# Walking along a binder interface on a DUF937 domain, edit by edit

The target is a DUF937 domain-containing protein from Bacteroidota; the sequence may be one domain of it. The binder is a minibinder of 82 residues. Both structures and rankings here are computed, and no experiment stands behind any stated effect on binding.

Target sequence: MIKDLISKALSTEGADLLEGMGLPSNKNEKALDLAKDSILSGLKDSFSSGNIGDITSAFSGGSSSSLVSSIASNYGSNLISKLGVSDTMAKMISSAIIPMVFKFINNTDEAPTDNDDGVKDLMADLVGGGIKDKIGGMLKGKFNF

Starting binder sequence: MRKAVRKFMRRLRRLRRRVRRKGPKAAYGEMVLDIVEELVREIVFELVEPRGEFTEEEVERRLDEFAEDVEEEFIEPFLRSN

Backbone model:
């Protein structure tokens, strides 16, 4: 669910933003893939660290949230290192794309709620299946499966 | 196997209290422990018990080892994060 919303935000508005900022069109797909990866990684790290308030702040429209800023900084670094864009262009792109994604999702009916259950449901959909598989394997291993 | 699982669930409740000390930040730890509880009930009663390969004492010992692994791999890193 959240992966699809991130992808929809990027496909709906991301390419136009990149073109407007002068990114060569042959780099659009990789730039948007890097944005998706940066956002998902940041959400997973914040959740596994117990920083739920940062997640709710990012989705409640707080474009100045520390999580949004951290994701944008990491995304900008990846744009430089992996796409070879200038420092100036990386800052322009990251400061536009990352807040746009969180704002886009916040404007949908599927934005996470401001309570622990809403964030737990979001992150369980994102990370819970992999954790369940690992824990199940650990337990089955104790009984020689 | 009911006694072994009951002992394990008491240990899990103690871990959950430690996780809940993080207050609003406890959601990840709570999710991990919910998954653990579900899987122990499912695997012990649906896979381990029907095979008849382990005594209740052996199940208890292996669940203790499992609990230590879960605590080390998932819960302690979570509790140390700020």

The site is a greasy surface with a charged rim. Along the target's helices lie Phe47, Ile131, Ile135, Met138, Leu139 and Phe143, with Phe145 in a loop near the end of the chain. Around them stand lysines: Lys120, Lys132, Lys134 and Lys142. The binder meets this surface mainly with its second and third helices. Each design below is compared with the current lead, the best design up to that point.

## 1. Leucine 39 to tyrosine, arginine 62 to asparagine, phenylalanine 66 to leucine, aspartate 69 to glutamate

In the starting binder, Leu39 on helix 2 rests against the target's Lys132 and Ile135. The other edits are on helix 3: Arg62 hydrogen-bonds to the backbone of the target's Lys142, Phe66 covers Ile135, Met138, Leu139 and Lys142, and Asp69 pairs with Lys142.

This design ranks higher and becomes the current lead, with all four edits carried forward. Tyr39 now also reaches the target's Gly136 and Leu139. Asn62 keeps the hydrogen bond, Leu66 gives up Ile135, and Glu69 keeps its salt bridge while adding Met138. The wider reach of Tyr39 may help, but the edits came together and none can be credited alone.

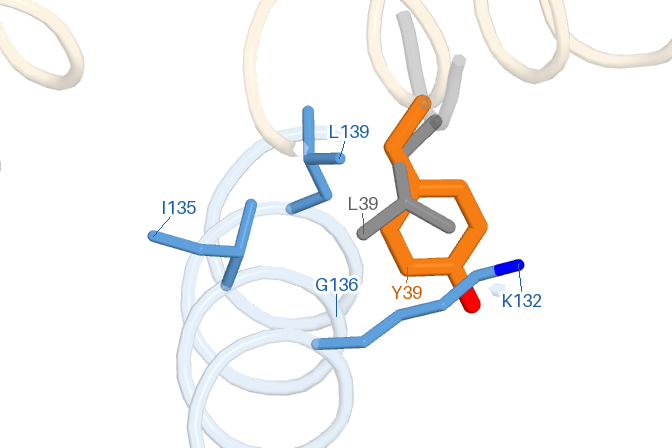
Leucine 39 to tyrosine, with the old side chain in gray, the new one in orange and the target's Lys132, Ile135, Gly136 and Leu139 in blue. Throughout, dashed lines are the polar contacts of just the one model drawn; the text goes by what most predictions agree on, which may be fewer bonds.

## 2. Methionine 31 to leucine

Met31 sits on the binder's helix 2, against the target's Phe47, Ala124 and Val127.

The single edit is predicted to bind more tightly, so Leu31 joins the current lead. It touches the target's Ala124 and Ile131, while the binder's neighboring Ala27 picks up Phe47. Both side chains are nonpolar and similar in size, and the contacts are exchanged more than increased; they do not fully explain the gain.

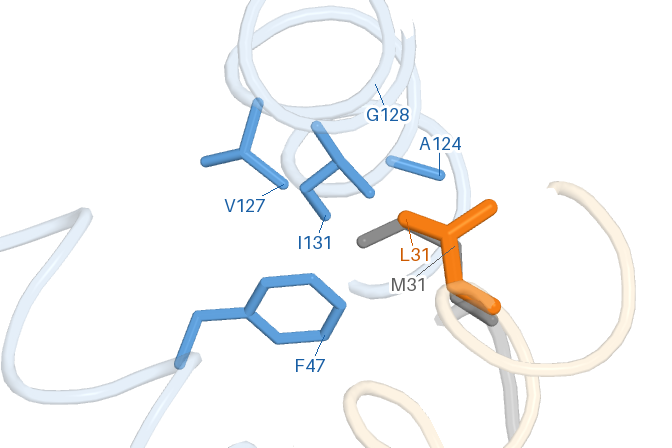
Methionine 31 to leucine, with the target's Phe47, Ala124, Val127, Gly128 and Ile131.

## 3. Leucine 31 to phenylalanine, tyrosine 39 to glutamate

Both edits are on helix 2. Leu31 lies on the target's Ala124 and Ile131; Tyr39 lies on Lys132, Ile135, Gly136 and Leu139.

The ranking drops a long way, and the current lead stays. Phe31 touches more of the target, including Phe47, Val127 and Gly128, and Glu39 gains a salt bridge with Lys132. Yet Glu39 loses Gly136 and Leu139, and the binder's Ala27 and Tyr28 lose contacts as well. One plausible reason is that a charged side chain fits poorly beside Ile135 and Leu139, though the pair cannot be separated.

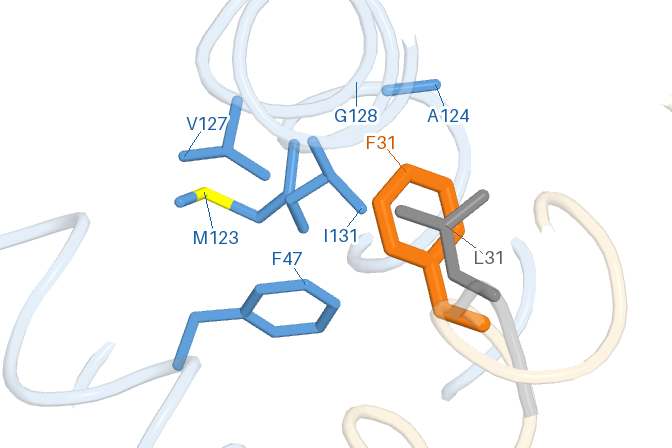
Leucine 31 to phenylalanine, with the target's Phe47, Met123, Ala124, Val127, Gly128 and Ile131.

## 4. Glutamate 30 to leucine

Glu30, on helix 2, has no steady contact with the target in the current lead.

Changing it alone is predicted to weaken binding greatly, and the current lead is kept. Leu30 only grazes the target's Asp116 and Lys120. Nearby, the binder's Asp34 gains a salt bridge with Lys120, while distant Ser81 loses its contact with Ser49. A nonpolar side chain has little to gain beside two charged residues, which may be part of the cause, but the contacts do not account for so large a drop.

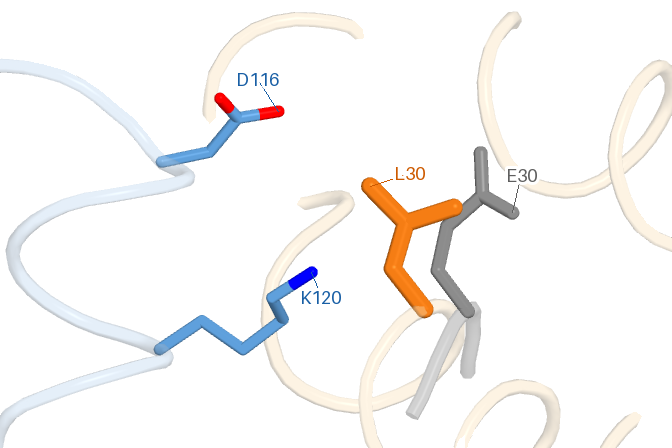
Glutamate 30 to leucine, with the target's Asp116 and Lys120.

## 5. Leucine 31 to phenylalanine, valine 36 to leucine, tyrosine 39 to phenylalanine, glutamate 73 to tyrosine

Leu31 covers the target's Ala124 and Ile131, Val36 meets Ile135, and Tyr39 spans Lys132, Ile135, Gly136 and Leu139. On helix 3, Glu73 pairs with Lys134 and touches Met138.

Far down the ranking goes this design, leaving the current lead in place. Phe31 adds the target's Met123 and Gly128, and Leu36 still meets Ile135. Phe39 loses Ile135, Tyr73 keeps contact with Lys134 without the salt bridge, and the binder's Ala27 loses Phe47, Ile52 and Lys120. The larger Phe31 may crowd this end of helix 2, but four edits share the result.

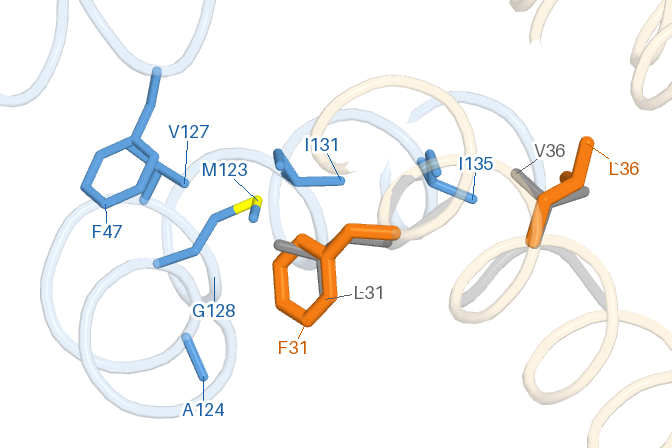
Leucine 31 to phenylalanine and valine 36 to leucine, with the target's Phe47, Met123, Ala124, Val127, Gly128, Ile131 and Ile135.

## 6. Lysine 22 to histidine, isoleucine 35 to threonine

Lys22, at the end of helix 1, only brushes the target's Ser49. Ile35, on helix 2, is set against Gly128, Ile131 and Lys132.

The pair ranks far lower, and neither edit is kept. His22 has no steady contact. Thr35 keeps Ile131 and Lys132 but loses Gly128, and the binder's Phe74 lets go of Ile131. Threonine is smaller and more polar than isoleucine, so it probably fills this greasy spot less well.

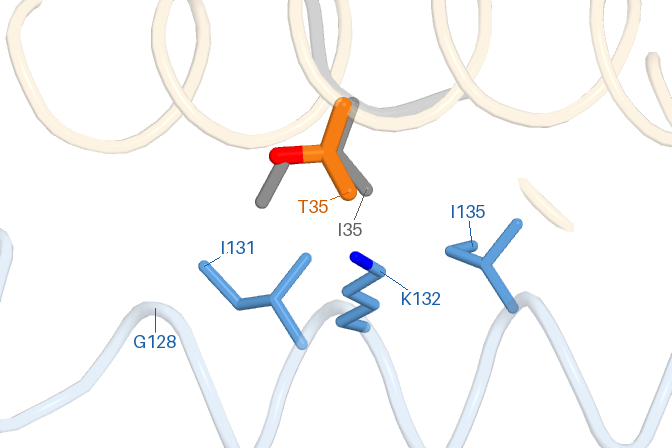
Isoleucine 35 to threonine, with the target's Gly128, Ile131, Lys132 and Ile135.

## 7. Isoleucine 35 to glutamate, valine 48 to leucine

Here Ile35 is edited again, together with Val48, which sits farther along helix 2 against the target's Phe143.

Binding is predicted to be much weaker, and the current lead stands. Glu35 gains a salt bridge with the target's Lys132 but loses Gly128; the binder's Tyr28 and Phe74 both lose Ile131. Leu48 still meets Phe143. The likely cost is a charge placed against Ile131, which the new salt bridge does not appear to repay.

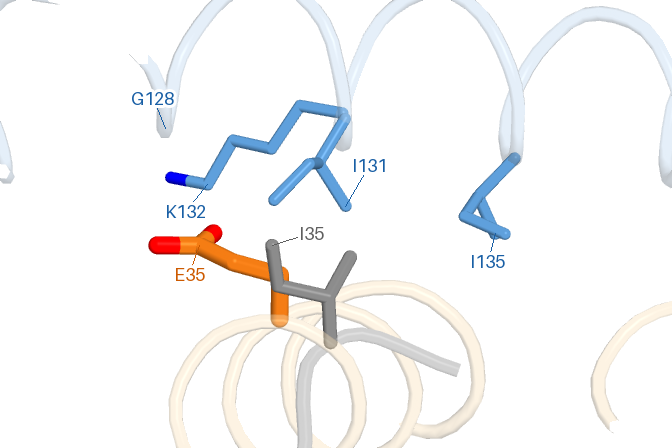
Isoleucine 35 to glutamate, with the target's Gly128, Ile131, Lys132 and Ile135.

## 8. Valine 48 to isoleucine, glutamate 69 to methionine

Val48 rests on the target's Phe143. Glu69, on helix 3, touches Met138 and forms a salt bridge with Lys142.

Again the design ranks far lower and is set aside. Ile48 keeps Phe143. Met69 spreads over the target's Lys134, Ile135 and Met138, but the salt bridge is gone, and the binder's Leu66 no longer touches Lys142. Losing a negative charge beside a lysine may outweigh the added greasy contact, though the part played by Ile48 is unknown.

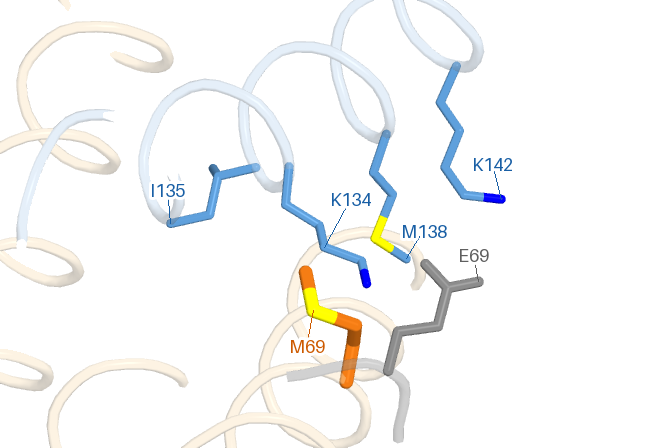
Glutamate 69 to methionine, with the target's Lys134, Ile135, Met138 and Lys142.

## 9. Valine 36 to alanine, isoleucine 43 to valine

Both residues are on helix 2: Val36 meets the target's Ile135, and Ile43 meets Leu139 and Phe145.

The trimmed pair ranks higher, and both edits enter the current lead. Ala36 now only grazes Ile135, while Val43 keeps both of its neighbors. Each new side chain is smaller but still nonpolar. The contacts offer no clear reason for the gain, nor do they show which edit matters.

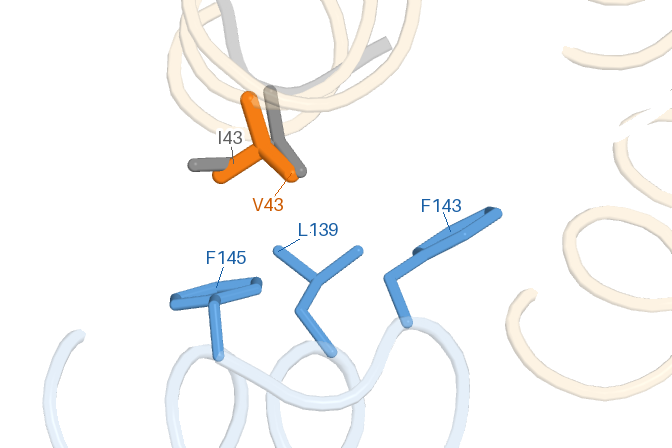
Isoleucine 43 to valine, with the target's Leu139, Phe143 and Phe145.

## 10. Glutamate 65 to aspartate, valine 70 to glycine

On helix 3, Glu65 pairs with the target's Lys142 and Val70 lies on Ile135.

With both edits, predicted binding is far weaker, so the current lead is unchanged. Asp65 still touches Lys142 but without the salt bridge. Gly70 loses Ile135 and barely meets Met138, which the binder's Glu69 also gives up. Glycine has no side chain to cover a greasy residue, a likely contributor here.

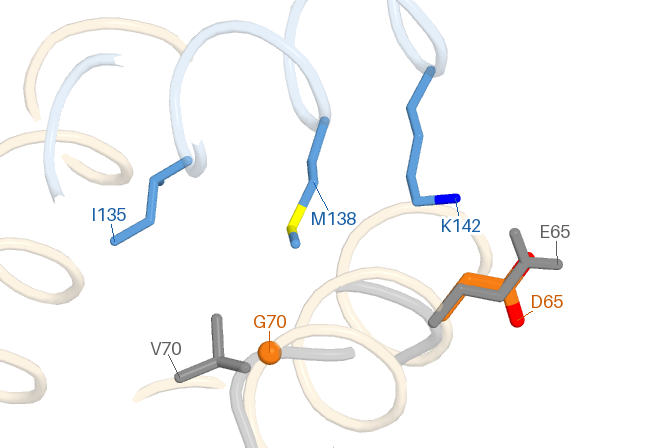
Glutamate 65 to aspartate and valine 70 to glycine, with the target's Ile135, Met138 and Lys142.

## 11. Arginine 51 to aspartate, leucine 66 to arginine

Arg51, at the end of helix 2, lightly touches the target's Asn144 and Phe145. Leu66, on helix 3, covers Met138, Leu139 and Lys142.

This design falls far below the current lead, which remains. The complex is not predicted with enough confidence to read any new contacts. Arg66 would bring a positive charge to a greasy area beside Lys142, a plausible source of trouble, but Asp51 cannot be ruled out.

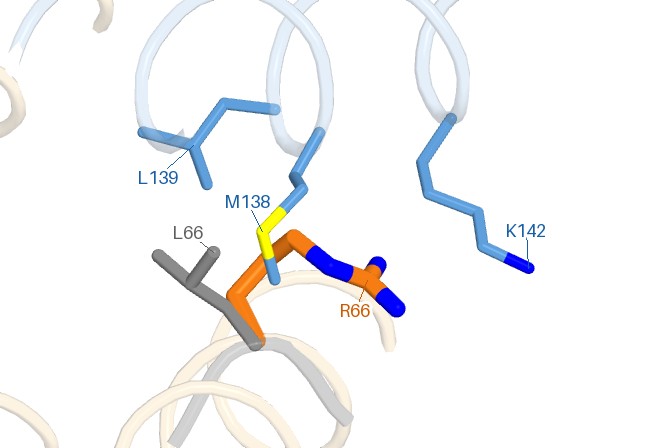
Leucine 66 to arginine, with the target's Met138, Leu139 and Lys142.

## 12. Lysine 22 to histidine, alanine 27 to methionine, phenylalanine 54 to tyrosine, phenylalanine 74 to methionine

Lys22 brushes the target's Ser49, and Ala27 nestles against Phe47, Ile52 and Lys120. Phe54, in a loop, covers Phe143; Phe74, on helix 3, covers Ile131, Lys134 and Ile135.

Despite their mostly nonpolar character, the edits together rank far lower, and none is carried forward. Met27 adds the target's Asp116 and Val119, Tyr54 gains a hydrogen bond to the backbone of Phe143, and Met74 adds Met138. Meanwhile, His22 loses touch, Glu73 loses its salt bridge with Lys134, and Ser81 separates from Ser49. Methionine is much larger than alanine and may disturb the close fit at position 27, but this remains a guess among four edits.

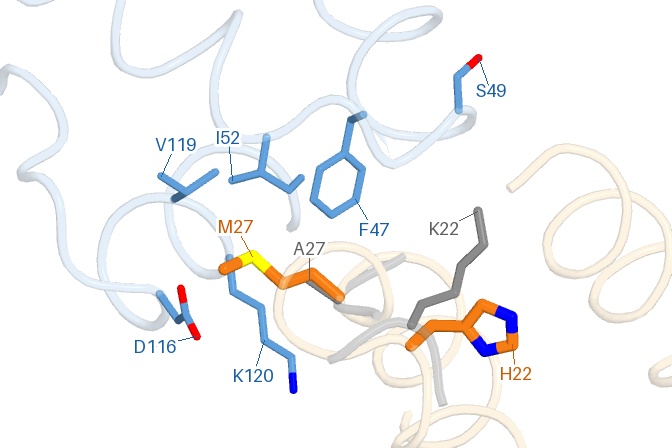
Alanine 27 to methionine and lysine 22 to histidine, with the target's Phe47, Ser49, Ile52, Asp116, Val119 and Lys120.

## 13. Tyrosine 39 to methionine

Tyr39 lies across the target's Lys132, Gly136 and Leu139 in the current lead.

This lone edit is predicted to bind much more weakly, and Tyr39 stays. Met39 touches Lys132, Ile135 and Leu139 but loses Gly136, while the binder's Tyr28 loses Ile131. Methionine lacks both the aromatic ring and the hydroxyl of tyrosine, so one or both probably matter here.

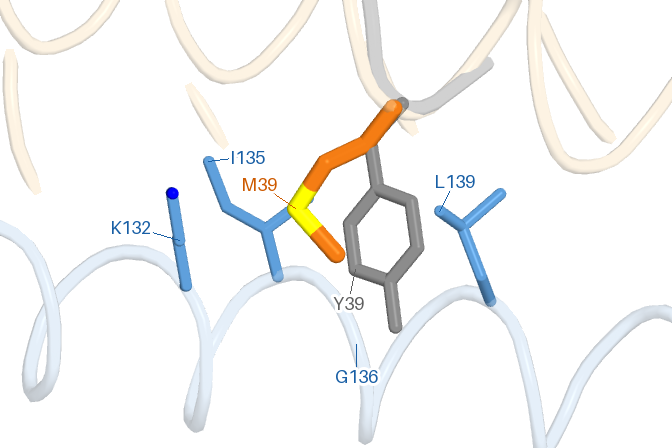
Tyrosine 39 to methionine, with the target's Lys132, Ile135, Gly136 and Leu139.

## 14. Proline 24 to serine, lysine 25 to alanine, tyrosine 28 to methionine, isoleucine 35 to valine

Pro24 grazes the target's Ile52 from a loop. On helix 2, Lys25 lies on Gly50, Tyr28 on Phe47, Ser48 and Ile131, and Ile35 on Gly128, Ile131 and Lys132.

A large drop in rank follows, with the current lead retained. Ser24 loses steady contact, Ala25 barely reaches Gly50, Met28 keeps only Phe47, and Val35 loses Gly128. The binder's Phe74 also loses Ile131 and Ile135. Smaller side chains may leave the surface less well covered, but the shares of the four edits are unknown.

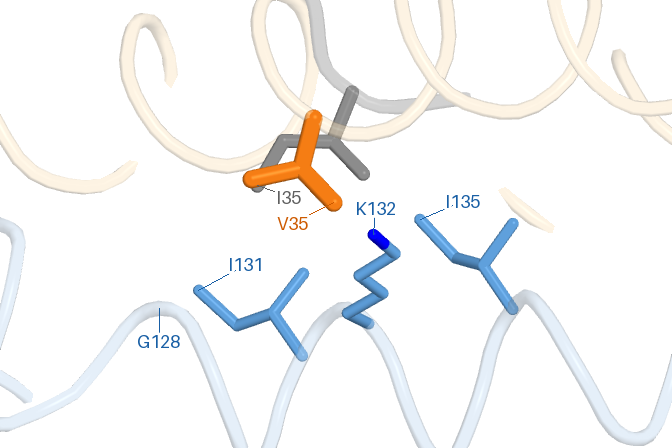
Isoleucine 35 to valine, with the target's Gly128, Ile131, Lys132 and Ile135.

## 15. Lysine 22 to glutamine, tyrosine 39 to serine

Lys22 just brushes the target's Ser49; Tyr39 covers Lys132, Gly136 and Leu139.

The result is a far lower rank, and the current lead holds. Gln22 has no steady contact, and Ser39 barely touches Lys132, Ile135 and Leu139. The binder's Val48 and Arg51 gain Phe145, without evident benefit. Serine keeps a hydroxyl but is far smaller than tyrosine, so lost coverage is the likely problem.

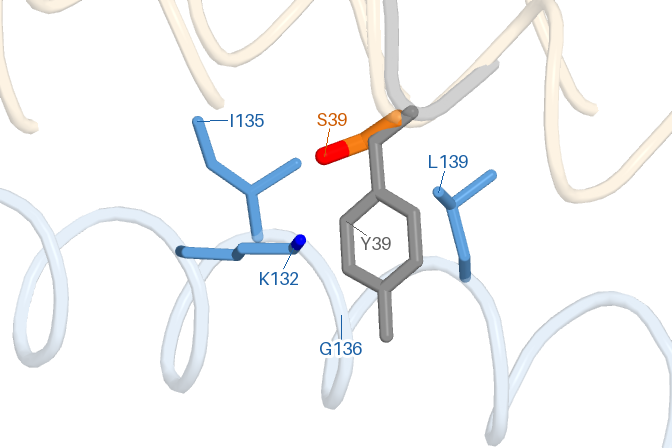
Tyrosine 39 to serine, with the target's Lys132, Ile135, Gly136 and Leu139.

## 16. Glutamate 65 to arginine

Glu65, on helix 3, forms a salt bridge with the target's Lys142.

Reversing its charge leaves the ranking about the same; with no gain, the current lead keeps Glu65. Arg65 still lies against Lys142 even though both are positive. The binder's Glu69 continues to pair with that lysine, which may soften the effect.

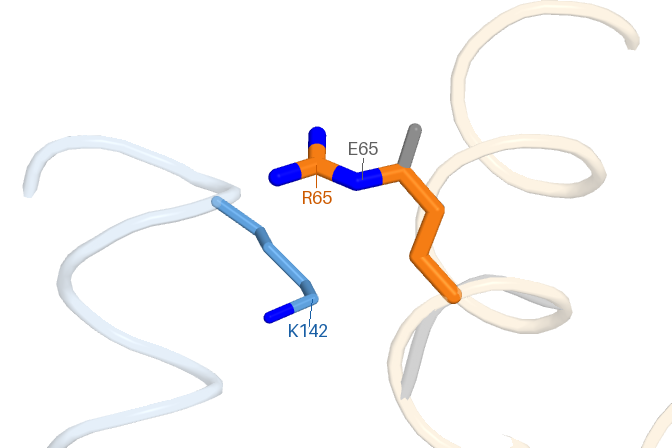
Glutamate 65 to arginine, with the target's Lys142.

## 17. Tyrosine 39 to methionine, asparagine 62 to serine, glutamate 69 to proline, glutamate 73 to arginine

Tyr39 covers the target's Lys132, Gly136 and Leu139. On helix 3, Asn62 hydrogen-bonds to the backbone of Lys142 and touches Phe143, Glu69 pairs with Lys142, and Glu73 pairs with Lys134.

Together these edits rank far lower, and the current lead is not replaced. No reliable placement emerges, so the new contacts cannot be described. Methionine at position 39 already ranks far lower by itself and probably contributes; the other three cannot be judged separately.

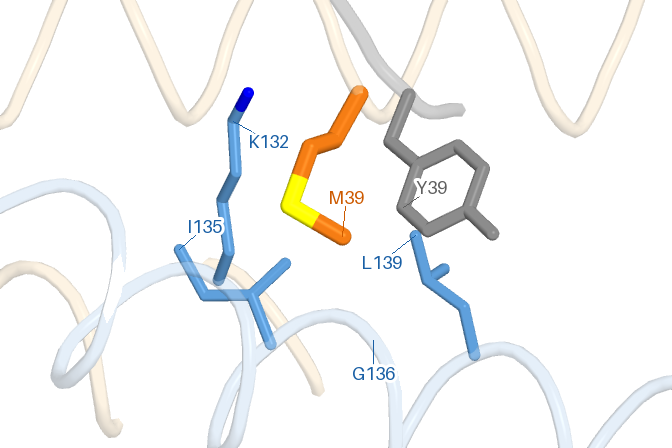
Tyrosine 39 to methionine, with the target's Lys132, Ile135, Gly136 and Leu139.

## The final design

The best design overall is the one reached in Design 9. It carries Leu31, Ala36, Tyr39, Val43, Asn62, Leu66 and Glu69, and it ranks far higher than the starting binder.

Final binder sequence: MRKAVRKFMRRLRRLRRRVRRKGPKAAYGELVLDIAEEYVREVVFELVEPRGEFTEEEVERNLDELAEEVEEEFIEPFLRSN

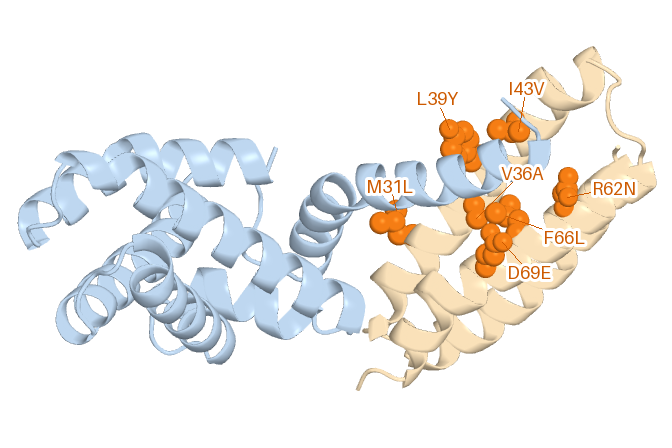
The whole final complex, with the target in pale blue, the binder in pale orange and the side chains that differ from the start as orange spheres.

## What this target wants from a binder

The predictions favor a greasy center on helix 2. Position 39 gives the clearest lesson: tyrosine outranks methionine in a direct swap, and designs with glutamate, phenylalanine or serine there also fall far behind, though with other edits alongside. Position 31 favors leucine over methionine; phenylalanine appears only in poorly ranked combinations. At position 35, keep isoleucine: threonine, glutamate and valine all lose the target's Gly128 and rank far lower, always in company. Small nonpolar residues at 36 and 43 are favored as a pair.

On helix 3, a nonpolar residue at 66 suits Met138 and Leu139, and an acid at 69 suits Lys142. Both lessons come from combined edits. Position 65 is more tolerant, since arginine alone does about as well as glutamate.

Avoid placing charge against the greasy center, even where a lysine offers a salt bridge. Leave glutamate at position 30, where leucine alone is costly for reasons the contacts do not settle. Above all, do not judge a design by added contacts: several designs gain them and are still predicted to bind far more weakly.